# Side-chain swaps in a minibinder against an Mth938-like domain protein

Target, an Mth938-like domain-containing protein from Chromatiaceae (possibly a single domain of it): MKFSEILDPKALRIEAYDADHFRISGQVFAHAVLLLPPAEVQPWRSGPASTITGADLEPLFNARPQVILIGTGANHCMPPPSLMAAATERGIGIEWMRTGAACRTYNLLASEGRRVATGLLLEHD

Starting binder, a 94-residue minibinder: QLKRFTYPDDRYGRIRFWVGPDEDDPNTWHALLLIYSTEFLSDDELRELAKSYVKEFFPEADGWEKTILFDRDEDDDDGDKDIDYVAAIRLTKN

In silico complex, binder last:
């Protein structure tokens, strides 16, 4: 399998992740992060995925991506129906998955030049 | 213009399929297949599933060129963990 077919040279790349940090385009982050198109990384929020609120999603919605990925840490989390509805009302796809999967999916989508935003919790929470 | 399709009754991450047009090239469309499963799926099985979902939910792409990239996250230790699969599909009109 090939990861670098036709890369957008300005796209962020999640180079590594573990329980304690992310390495994203050469920088290390030891906290939950937002990756916003075209290439912005911000601190996100604290706490487990079960405490994510609509306010936590507002920066992701404001970026107007085609797809939002929510990395829920080490464990799968059931997405709240109200948050799913908020994305649907905006015409934005939203998918919830464990953080490792979200990182891999982000890299695939970004490498194809798709407009994707993600919020990533660390696995140790 | 992202199309979102609902499919088999495990809406909380079991199987999700998305398709939408490329922002720049009108001959290109992108699909995404997400699978959350307790079963191991080989690359060949993932490819066939991706093709079948395109055929079922975006039949306009019949005969188009399809490029499919796969990945999986076989997270964690607990023994009976689920596996997250992703297939990114590029569909090009001939």

The starting binder meets the target with β-strands and loops. On a target strand, Glu95 forms a salt bridge with binder Arg16 and a hydrogen bond with binder Trp18. On a target helix, Thr105 and Leu108 contact binder Val86, and Leu109 contacts binder Leu32. Target Arg98 and Arg104 pair with binder Asp84 and Asp71, while target His76, Arg114 and Arg115 supply further contacts from loops.

All structures and binding effects here are computed, not measured, and may be mistaken. Each variant carries one swap in the binder and is compared with the working design, the best sequence up to that point, which is initially the starting binder.

## Ala88Asp

The Ala88Asp variant is predicted to bind far less strongly and is dropped. Binder Ala88, on the fourth strand, only grazes target Leu108 and Glu112. With aspartate, the complex has no reliable modelled arrangement. A carboxylate plausibly suits neither the nonpolar leucine nor the negative glutamate.

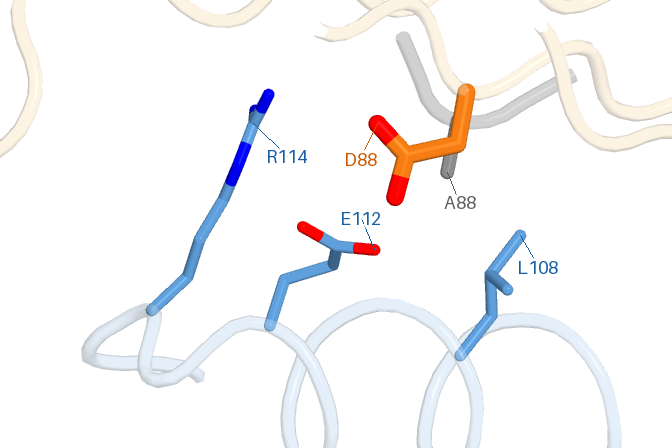
Ala88Asp near target Leu108, Glu112 and Arg114, with the old side chain gray, the new one orange and target residues blue. Each close-up shows one of several predicted models, with close polar atoms joined by dashes; the text counts only contacts that most of the models share.

## Asp75Glu

For the Asp75Glu variant, we'd expect binding on par with the working design's, so Asp75 stays. This loop residue lies near the like charge of target Glu123, whereas the longer glutamate makes no lasting contact. Nearby, binder Asp73 trades packing on target Gly100 and Ala101 for a salt bridge with Arg98, with no evident net benefit.

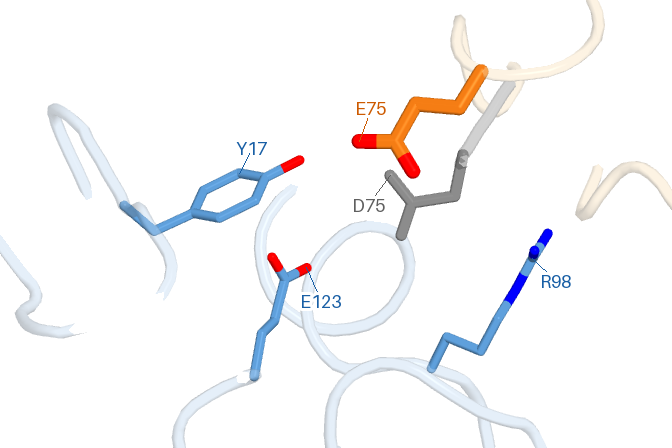
Asp75Glu with target Tyr17, Arg98 and Glu123.

## Val86Asn

Our model estimates that Val86Asn greatly diminishes binding, and valine is kept. On the fourth strand, Val86 rests against target Thr105 and Leu108. The asparagine variant cannot be placed on the target with confidence. Its amide is similar in size but polar, and may lose water here without finding replacement hydrogen bonds.

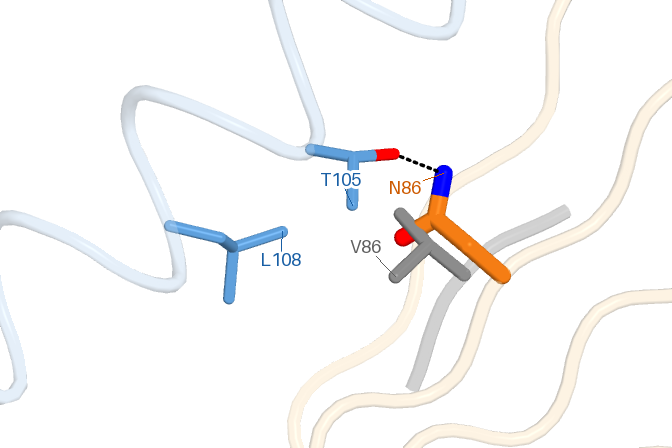
Val86Asn with target Thr105 and Leu108.

## Val86Tyr

Against the target, Val86Tyr makes for a far worse predicted binder and is set aside. Valine's fit against target Thr105 and Leu108 again gives way to an uncertain complex. Tyrosine offers ample nonpolar surface but is much larger, so the two swaps together suggest a site that needs both compactness and hydrophobicity.

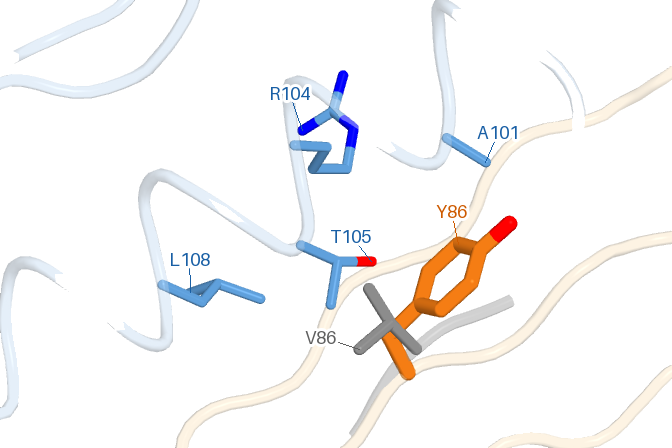
Val86Tyr with target Ala101, Arg104, Thr105 and Leu108.

## Ala88Gln

The Ala88Gln variant probably binds much less strongly, according to the prediction, so alanine remains. Alanine's light touch on target Leu108 and Glu112 is replaced by no dependable binding geometry. Because glutamine is neutral, charge repulsion cannot be the whole explanation at this position, and limited room may matter too.

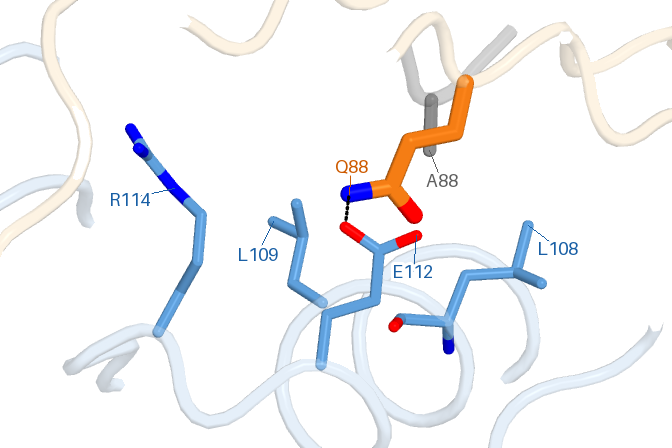
Ala88Gln with target Leu108, Leu109, Glu112 and Arg114.

## Asp82Leu

With Asp82Leu, expected binding matches the working design's, and the swap is not adopted. This loop position hydrogen-bonds to target Arg98 through its backbone, which leucine preserves while adding contact with target His76. Binder Ala88 settles against target Leu108 and binder Arg90 pairs with Glu112, but binder Leu34 leaves Met97 and binder Asp73 leaves Gly100. Gains and losses may cancel.

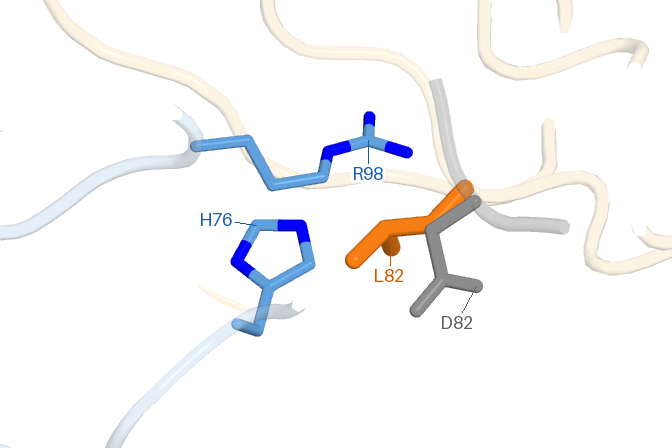
Asp82Leu with target His76 and Arg98.

## Ala31Lys

Our model estimates that Ala31Lys sharply weakens binding, and it is discarded. Ala31, on the second strand, makes a backbone hydrogen bond to target Arg114, while the lysine variant has no trustworthy placement. Lysine has the same backbone, so its long, charged side chain presumably disturbs the binder's own packing or repels the arginine.

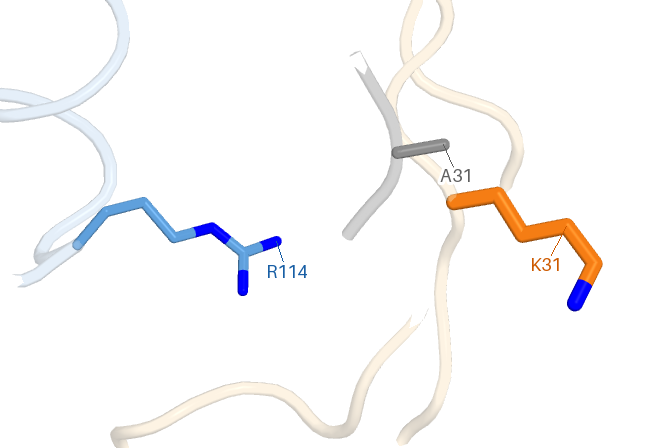
Ala31Lys with target Arg114.

## Arg90Glu

Arg90Glu makes for an essentially unchanged predicted binder, so arginine stays. Neither residue holds a persistent target contact from this fourth-strand position. The binder does shift: its Tyr36 exchanges packing on target His76 for a hydrogen bond to Glu95, and its Ala88 meets Leu108, while contacts with target Met97 and Gly100 lapse.

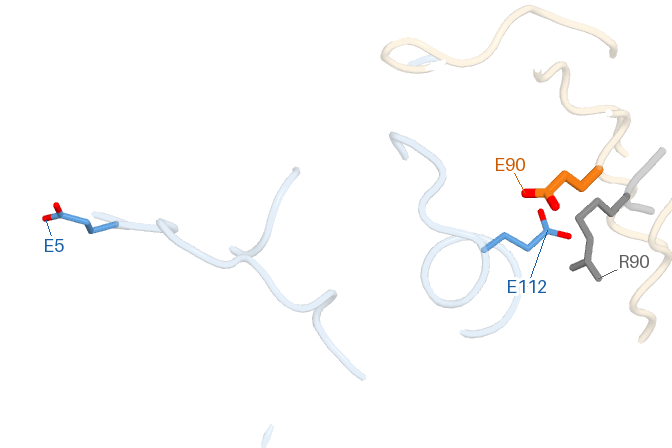
Arg90Glu with target Glu5 and Glu112.

## Arg90Lys

The Arg90Lys variant is predicted to bind about as strongly and is not retained. Lysine keeps the positive charge and, like arginine, forms no stable contact with the target. Since both keeping and reversing the charge are tolerated, position 90 seems to contribute little in this design.

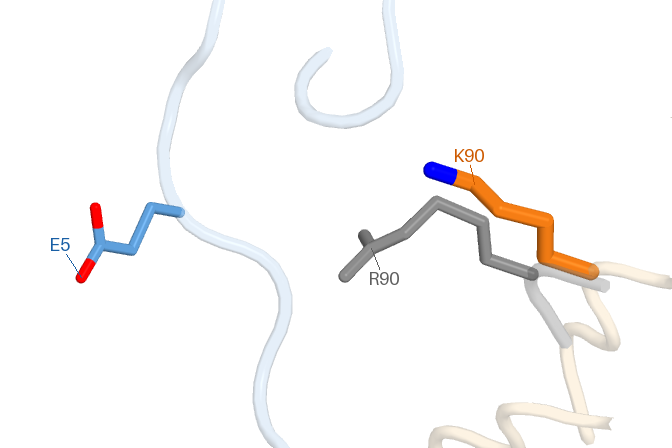
Arg90Lys with target Glu5.

## Ala88Met

For the Ala88Met variant, we'd expect weaker binding than the working design's, and alanine again stays. Methionine is nonpolar and could in principle extend alanine's contact with target Leu108, yet the modelled complex is unreliable. The predicted loss is smaller than with aspartate or glutamine. This pattern suggests that extra bulk is costly here and polarity adds to the cost.

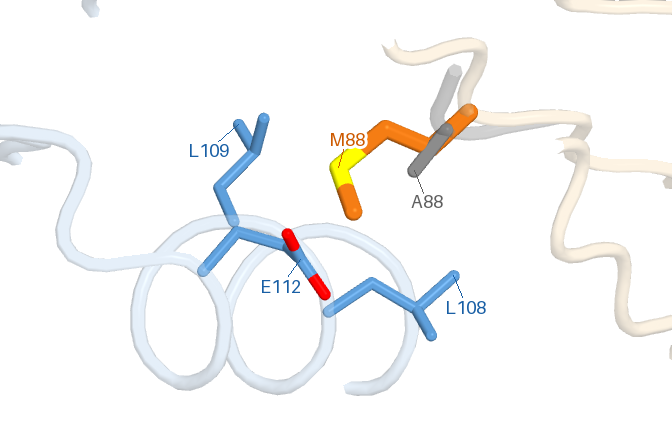
Ala88Met with target Leu108, Leu109 and Glu112.

## Trp18Gln

Our model estimates that Trp18Gln greatly boosts binding, and this variant becomes the working design. On the first strand, Trp18 lies against target Glu95 and hydrogen-bonds to it. Glutamine keeps a hydrogen bond to Glu95 but packs against target Gly93. Elsewhere, binder Ala88 closes on target Leu108, and binder Asp73 loses Gly100. Removing the bulky indole may let the binder seat better against the target strand.

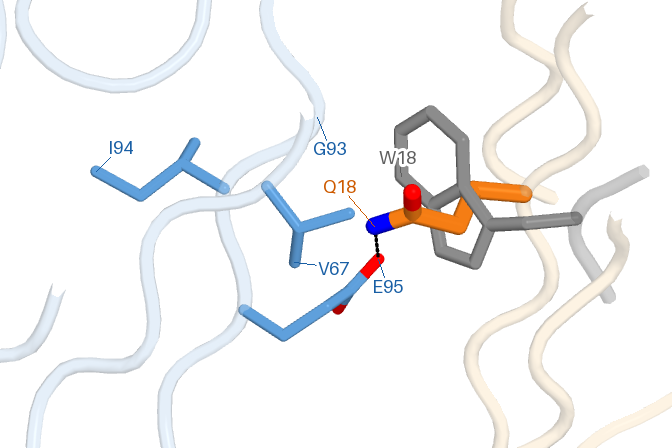
Trp18Gln with target Val67, Gly93, Ile94 and Glu95.

## Asp76Pro

Against the target, Asp76Pro leaves predicted binding about the same and is not carried forward. Neither aspartate nor proline consistently reaches the target from this loop. Proline removes a charge and restricts the backbone, and the loop apparently accommodates both changes.

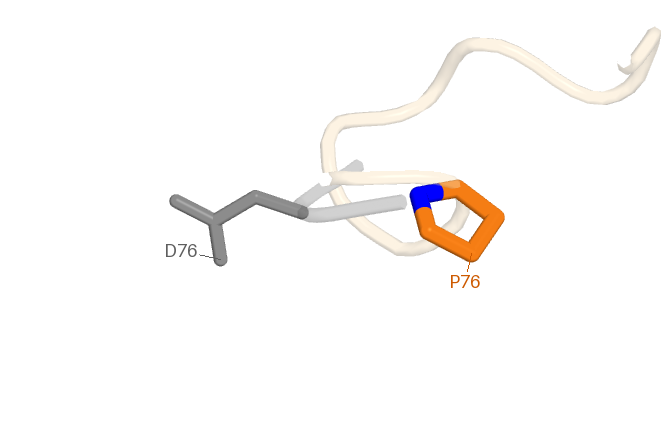
Asp76Pro, with the old binder superimposed on the new pose and no target residue near enough to draw.

## Tyr36Leu

The Tyr36Leu variant is predicted to bind more strongly and joins Trp18Gln in the working design. Both side chains pack on target His76 from the second strand. With leucine, binder Arg16 gains a hydrogen bond to the backbone of target Trp96, while binder Leu32 loses contact with target Leu109. The smaller side chain may preserve the histidine contact while allowing a closer approach to the target strand.

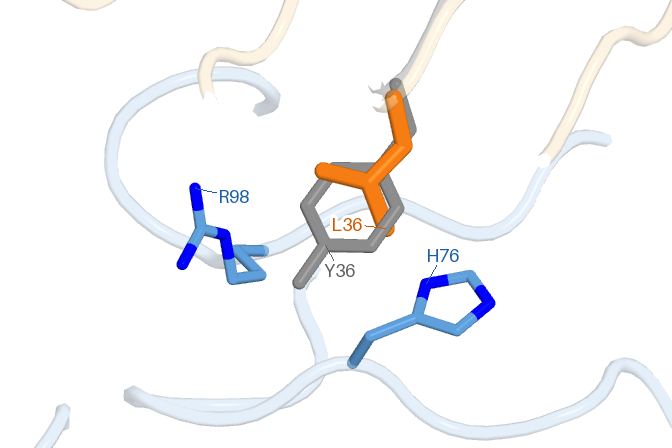
Tyr36Leu with target His76 and Arg98.

## Gly20Gln

For the Gly20Gln variant, we'd expect stronger binding than the working design's, and the swap is carried forward. Gly20, on the first strand, has no regular target contact. Glutamine packs against target Gln66 and hydrogen-bonds both to its backbone and to target Arg114. An amide can donate and accept hydrogen bonds, which likely suits this polar patch, and replacing glycine may also steady the strand.

Other contacts adjust. Binder Gln18 switches its hydrogen bond from target Glu95 to the Ile94 backbone, binder Lys81 bonds to the target Ala74 backbone, and binder Asp73 meets target Arg104. Binder Arg14 loses contact with target Met78.

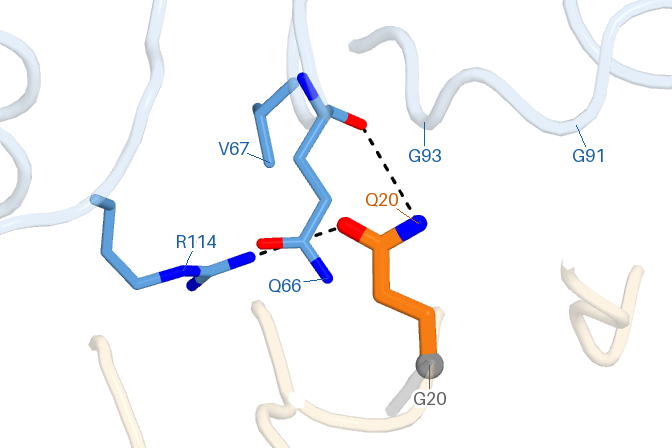
Gly20Gln with target Gln66, Val67, Gly91, Gly93 and Arg114.

## Leu69Arg

Our model estimates that Leu69Arg does not appreciably change binding, so leucine stays. Leu69, on the third strand, rests on target Glu112. Arginine adds a salt bridge to that residue, a hydrogen bond to target Ser111 and packing on Leu108, and binder Asp71 and Asp73 gain salt bridges. However, binder Gln18, Leu32 and Asp73 lose contacts with target Ile94, Glu95 and Arg104, respectively. These losses, along with the cost of desolvating charges, may offset the additions.

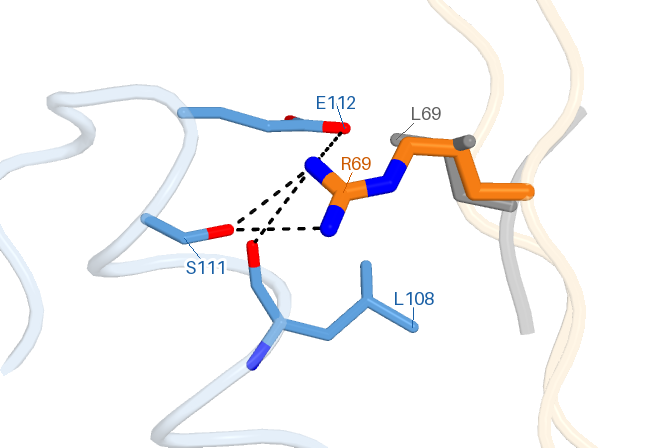
Leu69Arg with target Leu108, Ser111 and Glu112.

## Gly79Lys

Gly79Lys makes for a comparable predicted binder and is left out. This loop position has no sustained target contact with either residue. Nearby binder Lys81 loses its hydrogen bond to target Ala74 and its packing on Arg98, which suggests that those contacts are dispensable.

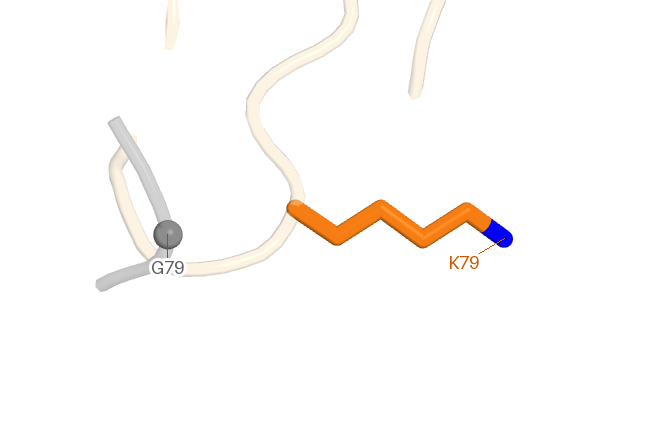
Gly79Lys, with the old binder overlaid on the new pose and no target residue within drawing range.

## Asp82Lys

The Asp82Lys variant is computed to bind about as strongly, and aspartate is kept. Asp82 now touches target His76. Lysine loses that contact but keeps the backbone hydrogen bond to target Arg98. The binder shifts, with its Gln18 returning from target Ile94 to Glu95, among other exchanges. As with leucine earlier, the tolerance fits a position that acts mainly through its backbone.

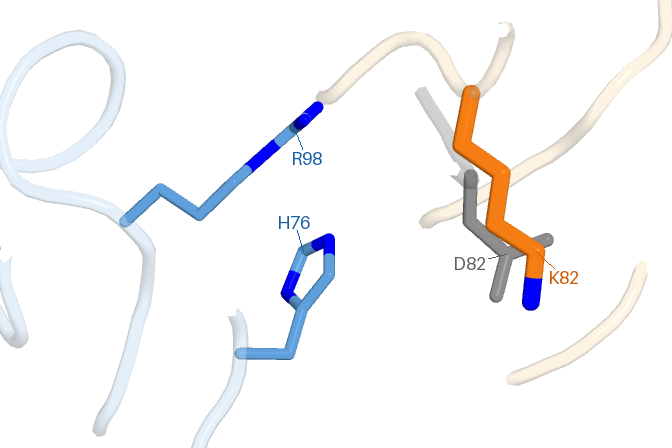
Asp82Lys with target His76 and Arg98.

## Asp71Ser

For the Asp71Ser variant, we'd expect binding level with the working design's, so the swap is not taken up. In this loop, Asp71 packs on target Arg104 and hydrogen-bonds to it through the backbone, while serine retains only the packing. Among other rearrangements, binder Asp73 moves from target Arg104 to a salt bridge with Arg98. A negative charge at position 71 appears unnecessary.

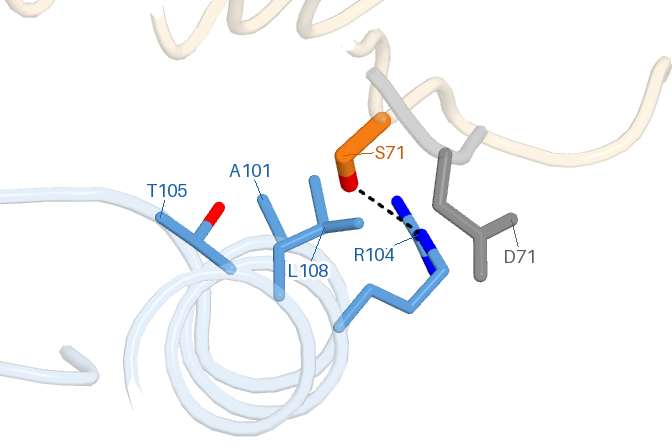
Asp71Ser with target Ala101, Arg104, Thr105 and Leu108.

## Gln18Leu

Our model estimates that Gln18Leu leaves binding about unchanged, and glutamine stays. Leucine still packs on target Gly93 but cannot make the side-chain hydrogen bond to the Ile94 backbone, which binder Arg4 now engages. Binder Asp71 gains a salt bridge with target Arg104, and binder Lys81 loses its contacts with Ala74 and Arg98. The earlier advantage over tryptophan may therefore owe more to size than to the amide.

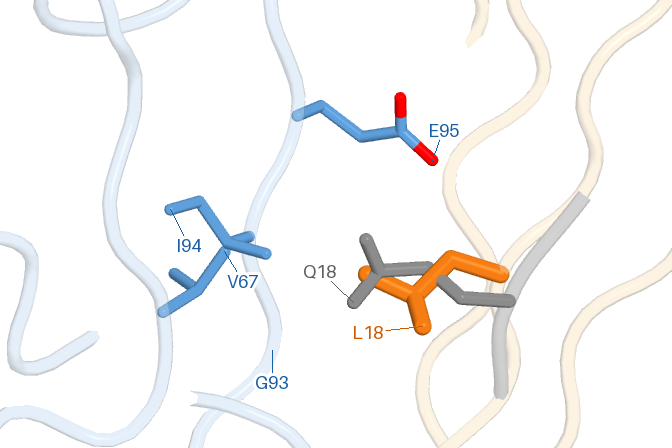
Gln18Leu with target Val67, Gly93, Ile94 and Glu95.

## The final design

The best design overall is Trp18Gln/Gly20Gln/Tyr36Leu: QLKRFTYPDDRYGRIRFQVQPDEDDPNTWHALLLILSTEFLSDDELRELAKSYVKEFFPEADGWEKTILFDRDEDDDDGDKDIDYVAAIRLTKN

It is predicted to bind far more strongly than the starting binder, with a confidently modelled interface.

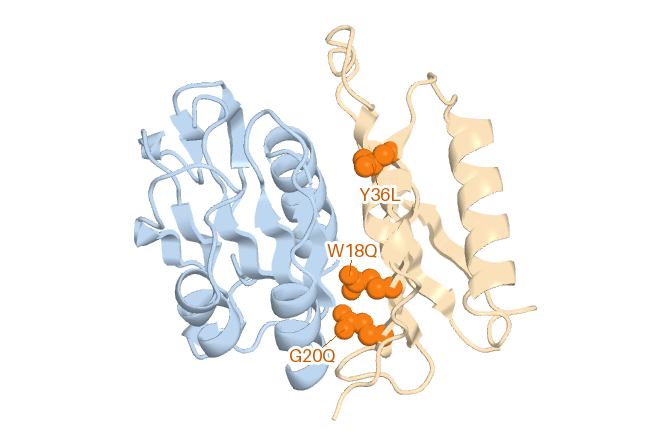
The whole final complex, with the target pale blue, the binder pale orange and side chains that differ from the start shown as orange spheres.

## What the predictions favor for this target

Along the binder's first strand, the predictions favor a medium-sized side chain at position 18, glutamine or leucine, against target Gly93, and glutamine at position 20 to reach target Gln66 and Arg114. Leucine is preferred to tyrosine at position 36, beside target His76. Binder Arg16 and Asp84 form salt bridges with target Glu95 and Arg98 in both the starting and final models, although neither is tested by a swap.

Facing the target helix, the predictions favor compact, nonpolar residues: valine at binder position 86, near target Thr105, and alanine at 88, near target Leu108. Polar or bulkier replacements are best avoided at both, as is lysine in place of binder Ala31.

Binder positions 69, 71, 75, 76, 79, 82 and 90 tolerate the swaps tried without a predicted gain, even when a salt bridge is added. Overall, the predictions favor side chains sized to let the binder's strands fit closely, with hydrogen-bonding groups reaching the target's polar loops.